# Designing a nanobody against an ArsR family regulator

A loop proline, preceded by a glycine and a pair of aspartates, marks the site studied here on a bacterial DNA-binding transcriptional regulator of the ArsR family. All structures and binding effects below come from computation, and none has been measured in a laboratory.

Target sequence: MTNEILSHPVDLAHPNCEEITLTQVLFALSDPSRLEIVRQLDDGPLEMARCHLSDPNVPKSTRSHLMKVLRESGVVWNKPNGRGRLLSLRREELDQRFPGLLDAVLNVAKG

Starting nanobody: QVQLVESGGGLVQAGGSLRLSCAASRYISDFKAMAWFRRAPGKEREFVAAIYIKNEFPYYADSVKGRFTISRDHAKNTVSLQMNSLRPEDTAVYYCAIMRRYLTITRPESYDYWGQGTRVTVSA

Structure prediction before any mutation:
Amino acid sequence: MTNEILSHPVDLAHPNCEEITLTQVLFALSDPSRLEIVRQLDDGPLEMARCHLSDPNVPKSTRSHLMKVLRESGVVWNKPNGRGRLLSLRREELDQRFPGLLDAVLNVAKG
Amino acid sequence: QVQLVESGGGLVQAGGSLRLSCAASRYISDFKAMAWFRRAPGKEREFVAAIYIKNEFPYYADSVKGRFTISRDHAKNTVSLQMNSLRPEDTAVYYCAIMRRYLTITRPESYDYWGQGTRVTVSA
Repeated sequence: MTNEILSHPVDLAHPNCEEITLTQVLFALSDPSRLEIVRQLDDGPLEMARCHLSDPNVPKSTRSHLMKVLRESGVVWNKPNGRGRLLSLRREELDQRFPGLLDAVLNVAKG
Repeated sequence: QVQLVESGGGLVQAGGSLRLSCAASRYISDFKAMAWFRRAPGKEREFVAAIYIKNEFPYYADSVKGRFTISRDHAKNTVSLQMNSLRPEDTAVYYCAIMRRYLTITRPESYDYWGQGTRVTVSA
């Protein structure tokens, strides 16, 4: 029973590196809530349960959609981790594909 | 700007354990990550383990997963590397390093300040 529970976190689809496009990345980064999530991940990988938005009134369906956009754009890895999910930035691939882009966005967002 | 001092190196038999520590000369809360690298004679520096400063998420090289544990002590402003089940191929000088801006966590070029190193020798 416990083994089956631990073995069934859904392995979500992610684009291959060559499928990541600049416009999809820019779209993913253009939303205040998605940018808030990305800023948290700039401090390191984070369990999904510990990732939060500063607005507590955001519906769960909206939060799920935000995560889907970040994953499908190629900005965020969303992978199984035990019974939960671990989020991390696809920093190496984004830096390879779009040198300097993520740093420019994150440095300005701090100001 | 920040000085890093490693300690805890020494001679140990294969299968034994050592604990390395890296002390920083000031609070490091504005840095992104601290890491351990090692250099064996005649080889390039290689990544061993890192810890993100703010959320304390650890990363390990495949060769040390399950044997080494990296951790942070906020009160002492130190990062430690517990090395268990040591093997002769772990023999190296171990260097502590710290990254101000997030870049590639496993690349030495990403790290701004380095300690002078501590020698670990694992005898067969």

Residues are numbered sequentially along each chain, without an antibody numbering scheme. In the starting model, the binder's CDR2 lies against that proline, target P45, and its neighbors D43 and G44. Binder K32 in CDR1 forms salt bridges with target D42 and D43, while CDR3 meets target R91 and E92 on a helix. Every substitution is made in the binder, starting from the best design so far, called the incumbent.

1. Problem: Binder Y52 in CDR2 rests against target D43, G44 and P45. What does Y52F do? Solution: Computed binding goes up, and the variant becomes the incumbent. F52 stays on target G44 and P45 but leaves D43. The hydroxyl may have been costly to bury without a hydrogen-bond partner.

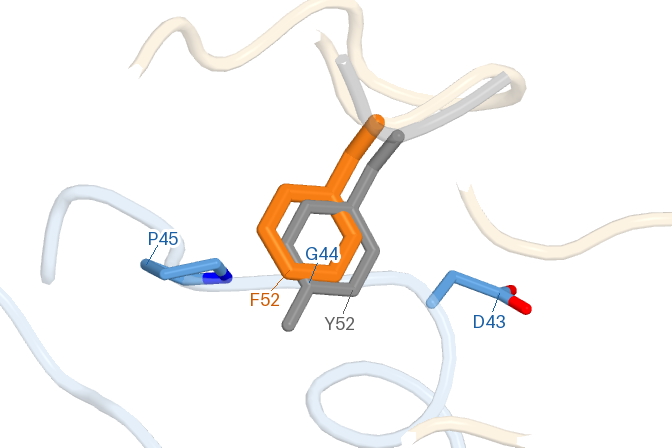
Y52F beside target D43, G44 and P45, with the old side chain gray, the new one orange and target residues blue. These views use one predicted model apiece and draw its polar contacts as dashes; the text goes by what most predictions agree on, which may be fewer bonds.

2. Problem: Binder N55 in CDR2 touches target G44 and hydrogen-bonds to the backbone of G44 and P45. How does N55Y fare? Solution: It is predicted to boost binding and is carried forward. Y55 lies along target D43, G44 and L46 and hydrogen-bonds to the backbone of Q40. The longer side chain probably gains by covering more surface while still offering a polar tip.

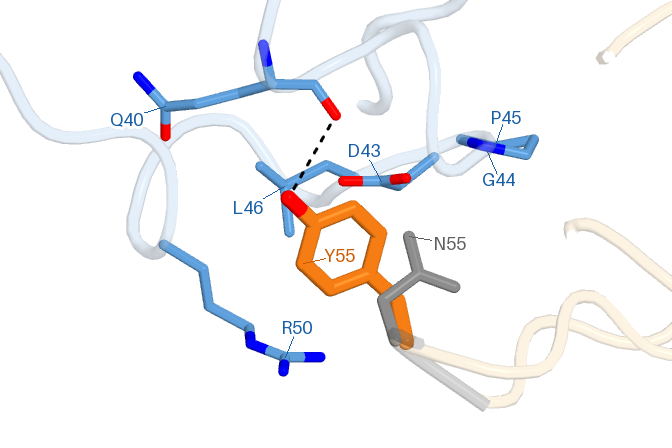
N55Y with target Q40, D43, G44, P45 and L46.

3. Problem: Binder K54 in CDR2 leans on target D43 and forms a salt bridge with it. What follows from K54Y? Solution: Computed binding goes down sharply, so K54 stays. The variant cannot be placed reliably on the target. Losing a positive charge beside the aspartate is a plausible cause, as is the bulk of the ring.

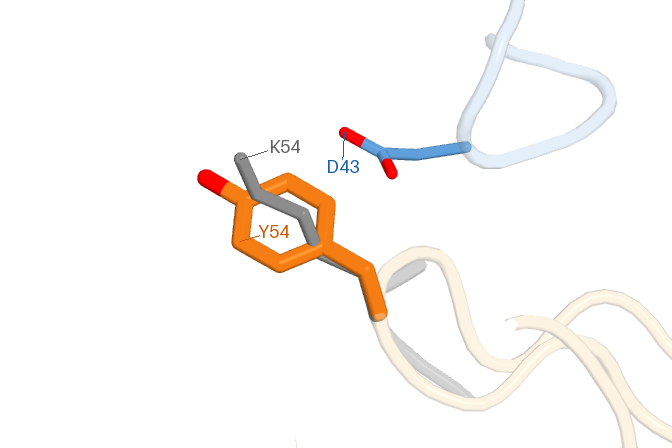
K54Y laid onto the earlier design's pose, next to target D43.

4. Problem: In the incumbent's CDR3, R101 forms a salt bridge with target D103 and sits near the like-charged target R91. Binder Y102 touches target D42 and G44, and its backbone hydrogen-bonds to R91. What is the effect of R101F/Y102W? Solution: The pair is expected to hurt badly and is dropped. No dependable bound arrangement emerges. The lost charge or the larger ring at 102 could be responsible, but this trial cannot separate them.

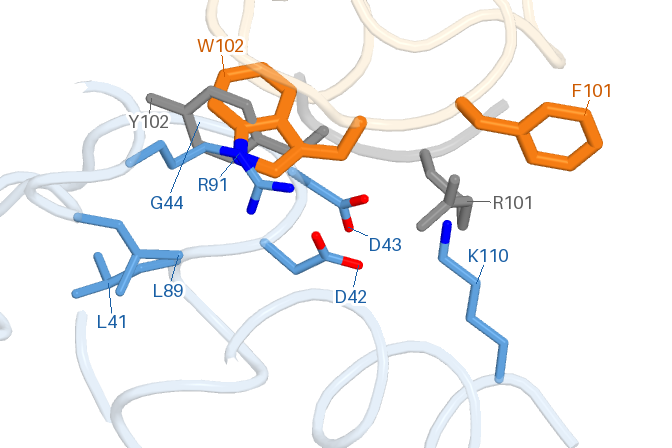
R101F/Y102W among target D42, D43, G44, R91 and K110.

5. Problem: Binder F52 sits on target G44 and P45. With Y55 now present, what does F52Y do? Solution: It is predicted to diminish binding, and F52 is retained. Tyrosine touches the same target residues, but binder Y59 loses its contact with target P45. This agrees with trial 1 and suggests that the spot suits a ring without a hydroxyl.

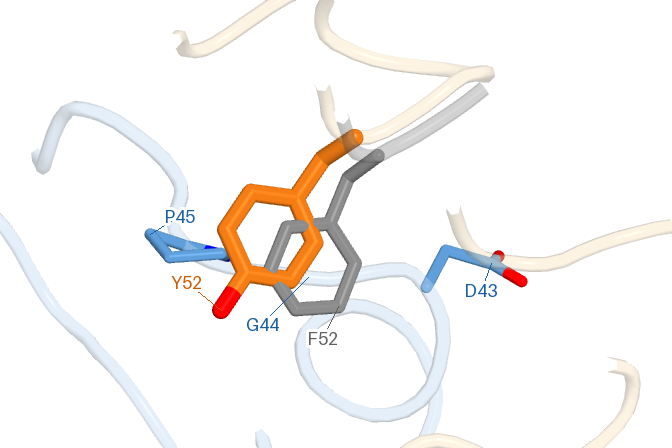
F52Y against target D43, G44 and P45.

6. Problem: Binder Y55 contacts target D43, G44 and L46 and hydrogen-bonds to the Q40 backbone. What happens with Y55I? Solution: The substitution is predicted to be very harmful, and the incumbent stands. The model finds no trustworthy placement. Isoleucine is short and branched and has no side-chain donor, so it probably cannot match the tyrosine's reach.

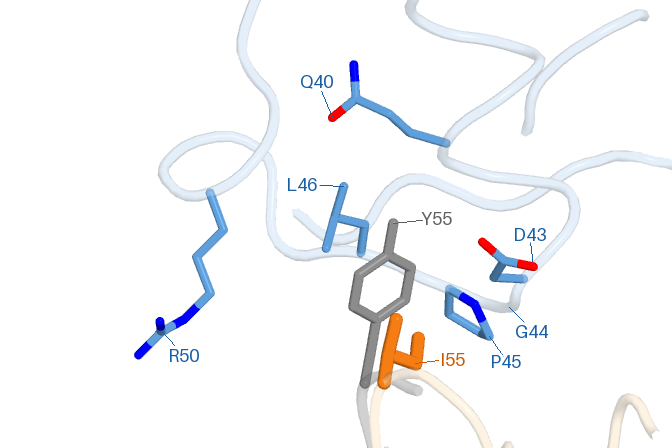
Y55I near target Q40, D43, G44 and L46.

7. Problem: Binder Y55 spans target Q40, D43, G44 and L46, while binder F57, also in CDR2, rests on target P45 and L86. How does Y55S/F57M compare? Solution: Computed binding goes far down, and neither substitution is kept. The complex has no convincing geometry. Removing both rings probably strips much of the cover from the target loop, though their separate effects are unknown.

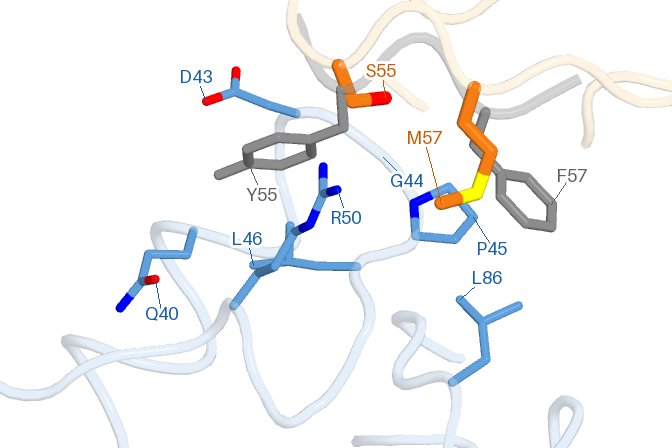
Y55S/F57M with target Q40, G44, P45, L46 and L86.

8. Problem: Binder Y55 still lies over target D43, G44 and L46, bonded to the Q40 backbone. What does Y55R bring? Solution: It is expected to hurt, so tyrosine remains. R55 preserves those interactions and adds target P45. Elsewhere, binder K32 loses a hydrogen bond to the target D42 backbone, binder Y102 leaves target G44, and binder R101 moves away from target R91. Arginine seems to have the reach, and the cost may lie in the contacts lost by K32 and Y102.

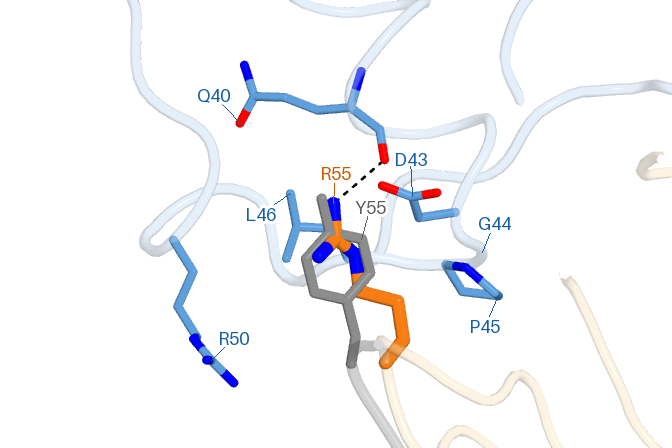
Y55R alongside target Q40, D43, G44, P45 and L46.

9. Problem: Binder T104 in CDR3 touches target E92. What is the result of T104I? Solution: It is predicted to diminish binding greatly and is set aside. No reliable model of the complex results. Isoleucine may fit poorly in this arrangement of CDR3, but the contacts do not explain so large a drop.

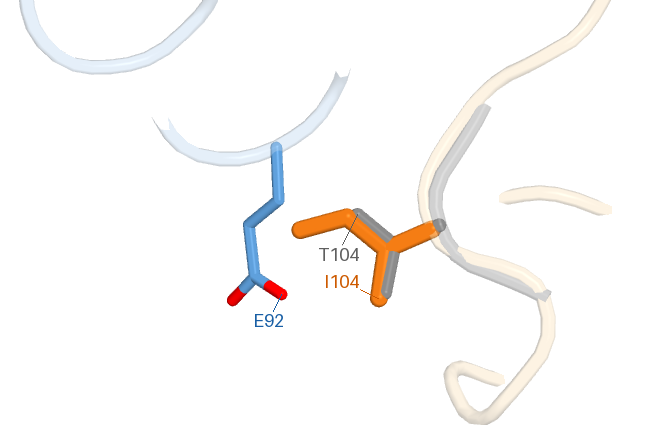
T104I laid onto the earlier design's pose, beside target E92.

10. Problem: Binder Y59 in CDR2 lies against target P45. Does Y59F change anything? Solution: It is predicted to be harmless but brings no clear gain, so the incumbent keeps Y59. F59 still meets the proline, although binder T104 slips off target E92. The hydroxyl appears to matter little here.

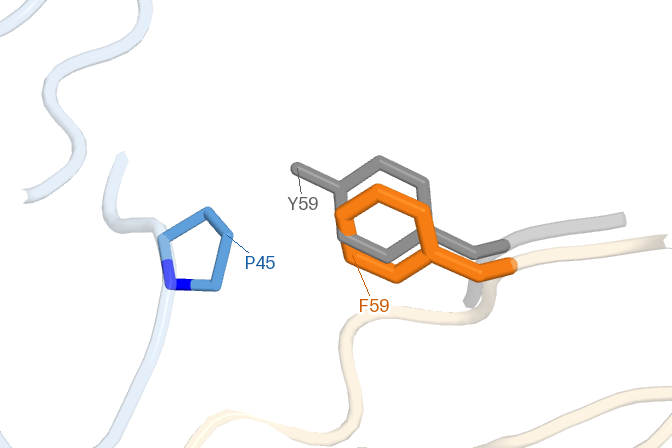
Y59F next to target P45.

11. Problem: Binder F57 covers target P45 and L86. How does F57W fare? Solution: Computed binding goes down steeply, and F57 stays. The variant has no credible position on the target. The larger indole may not fit the space that the phenyl ring occupies.

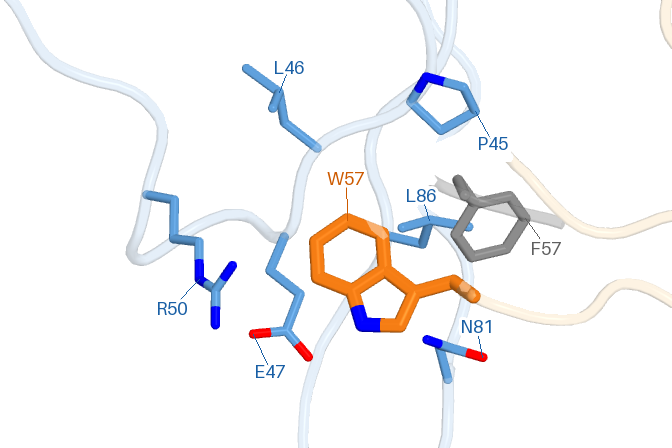
F57W amid target P45, L46, E47, N81 and L86.

12. Problem: Binder Y102 touches target D42 and G44 and makes a backbone hydrogen bond to target R91, while binder T104 meets target E92. What does Y102G/T104L do? Solution: The pair is predicted to be helpful and gives a new incumbent. The binder shifts, with G102 making no lasting contact and L104 lying against target R91, E92 and D95. Binder F52 gains target D43 and R91. Binder K32 and K54 lose their salt bridges to target D43, and K32 also gives up its bond to the target D42 backbone and nears the like-charged R91. Glycine may let CDR3 bend so that leucine can settle on the helix, which could explain the contrast with T104I. Neither substitution can be credited alone.

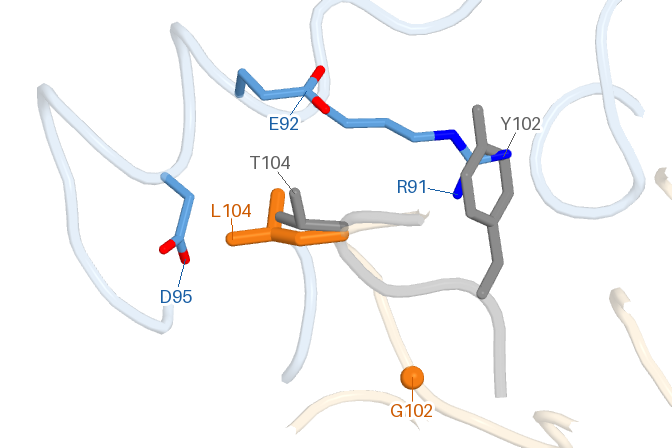
Y102G/T104L with target R91, E92 and D95, the old binder laid onto the new pose.

13. Problem: In the shifted pose, binder F57 still rests on target P45 and L86. What does F57W do now? Solution: Again it is expected to hurt severely, and it is not kept. W57 touches the same target residues, and binder K54 regains its salt bridge to target D43. However, binder K32 no longer presses against target D42, and binder R101 leaves target N107. The extra bulk may unsettle the wider interface.

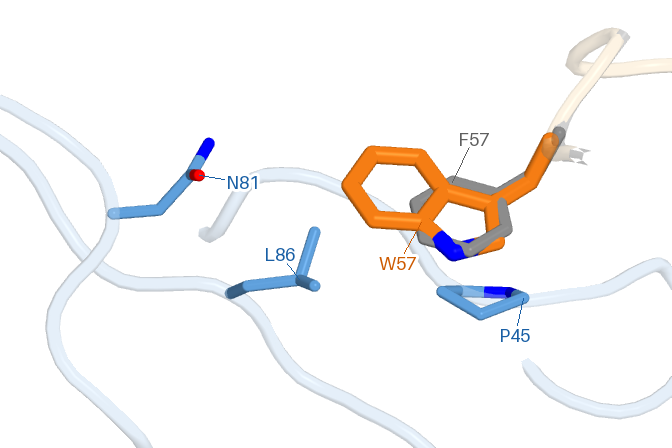
F57W with target P45, N81 and L86.

14. Problem: Binder F52 contacts target D43, G44, P45 and R91. Binder L103 in CDR3 touches target R91, D95 and L102, and its backbone hydrogen-bonds to R91. What follows from F52L/L103H? Solution: The pair is predicted to be highly harmful, leaving the incumbent in place. The model cannot settle on a bound arrangement. Losing the ring at 52, putting a polar group beside target L102, or both could account for this.

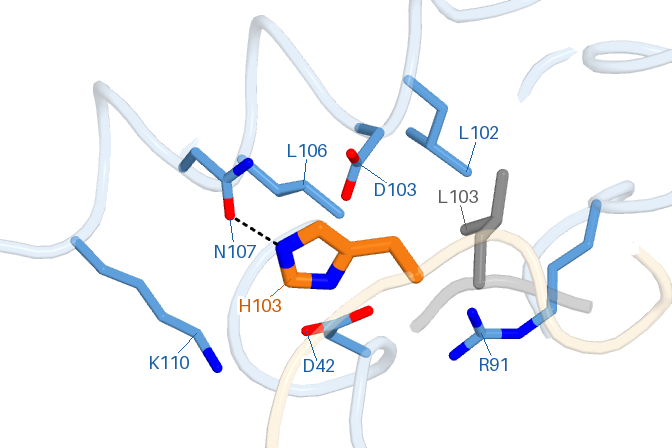
L103H among target R91, L102, D103 and L106.

15. Problem: Binder L103 sits against target R91, D95 and L102. How does L103I compare? Solution: Computed binding is essentially unchanged, and L103 is retained. I103 keeps the backbone hydrogen bond to target R91, still touches R91 and L102, and trades target D95 for D103. Binder R101 gains a backbone hydrogen bond to target N107. Either aliphatic shape appears to suit this patch.

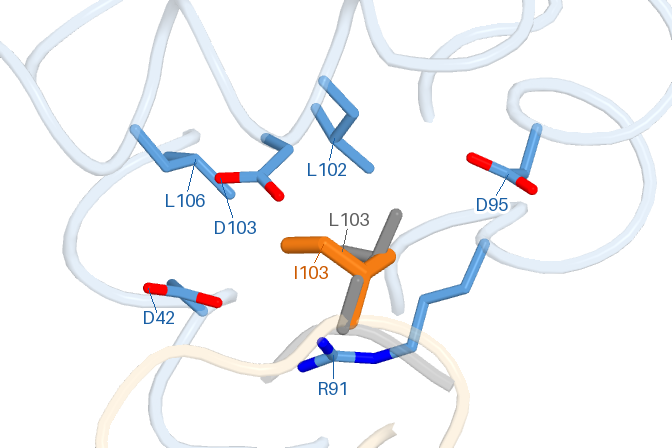
L103I beside target R91, D95, L102 and D103.

16. Problem: Binder Y55 now touches target D43, G44 and L46 without the hydrogen bond to Q40. What does Y55R do in this setting? Solution: It is predicted to be harmless, with no clear advantage, so Y55 stays. R55 covers the same target residues and bonds to the Q40 backbone. Unlike in trial 8, arginine supplies a bond that tyrosine lacks, which may explain why it draws level.

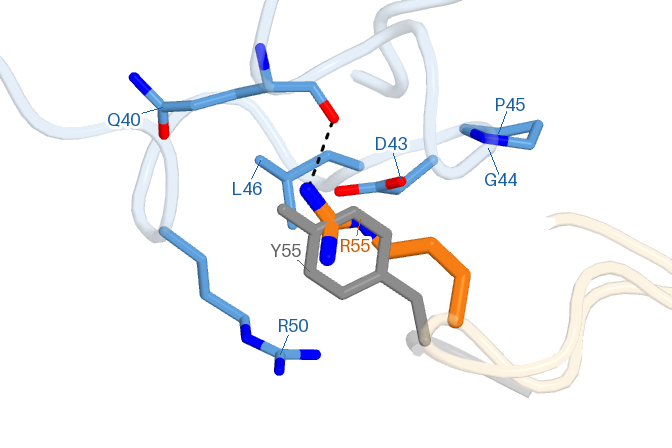
Y55R with target Q40, D43, G44 and L46.

17. Problem: Binder R101 now lies against target N107. What is the effect of R101E? Solution: It is predicted to diminish binding drastically, and R101 is kept. No reliable pose is found. The site is rich in acidic residues, including target D42 and D103, so a glutamate may be repelled, although the incumbent's R101 has no salt bridge to lose.

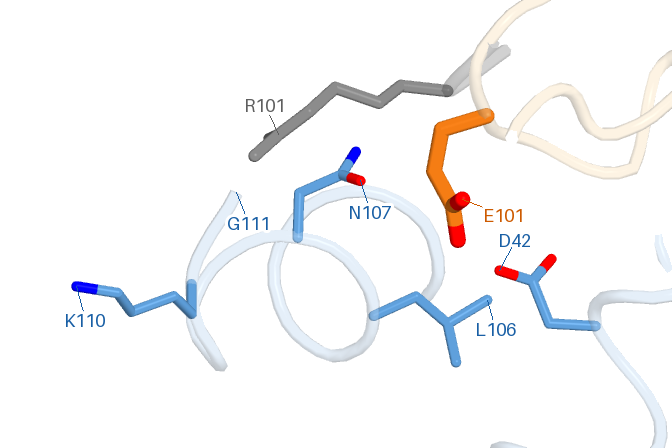
R101E laid onto the earlier design's pose, near target D42, L106, N107 and K110.

The best design overall is the incumbent from trial 12, which carries Y52F/N55Y/Y102G/T104L. Its computed binding is far better than that of the starting nanobody, and its interface is modelled with moderate confidence.

Final nanobody: QVQLVESGGGLVQAGGSLRLSCAASRYISDFKAMAWFRRAPGKEREFVAAIFIKYEFPYYADSVKGRFTISRDHAKNTVSLQMNSLRPEDTAVYYCAIMRRGLLITRPESYDYWGQGTRVTVSA

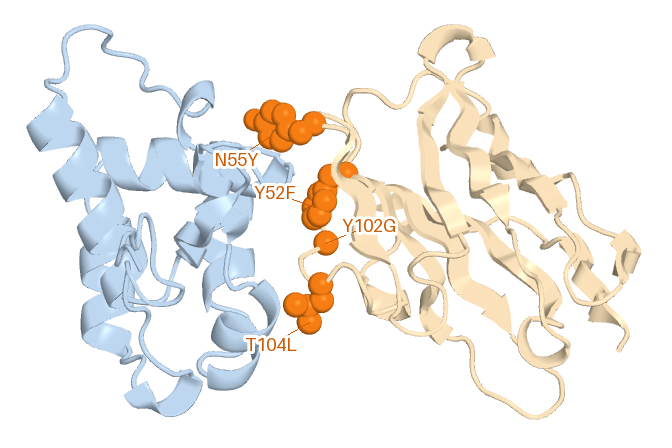
The final complex, with the target pale blue, the binder pale orange and the side chains that differ from the start as orange spheres.

The predictions favor a binder that covers the target's G44 and P45 loop with CDR2 rings. Phenylalanine is preferred over tyrosine at binder position 52 and over tryptophan at 57, while position 59 accepts tyrosine or phenylalanine. Position 55 does best with a long, polar-tipped side chain that reaches target L46: tyrosine, or arginine in the final pose.

In CDR3, the predictions favor leucine or isoleucine at binder position 103, against target R91 and L102. They also favor glycine at 102 together with leucine at 104, which lies on target R91, E92 and D95. Positive side chains appear to suit this acidic site, with binder K54 and R101 outscoring the replacements tried and the untested K32 pairing with target D42.

The changes to avoid, as modelled, are tryptophan at binder position 57, short side chains at 55, tyrosine at 54, glutamate at 101, and isoleucine at 104 while Y102 is present. R101F/Y102W, Y55S/F57M and F52L/L103H are also strongly disfavored, though each is judged only as a pair.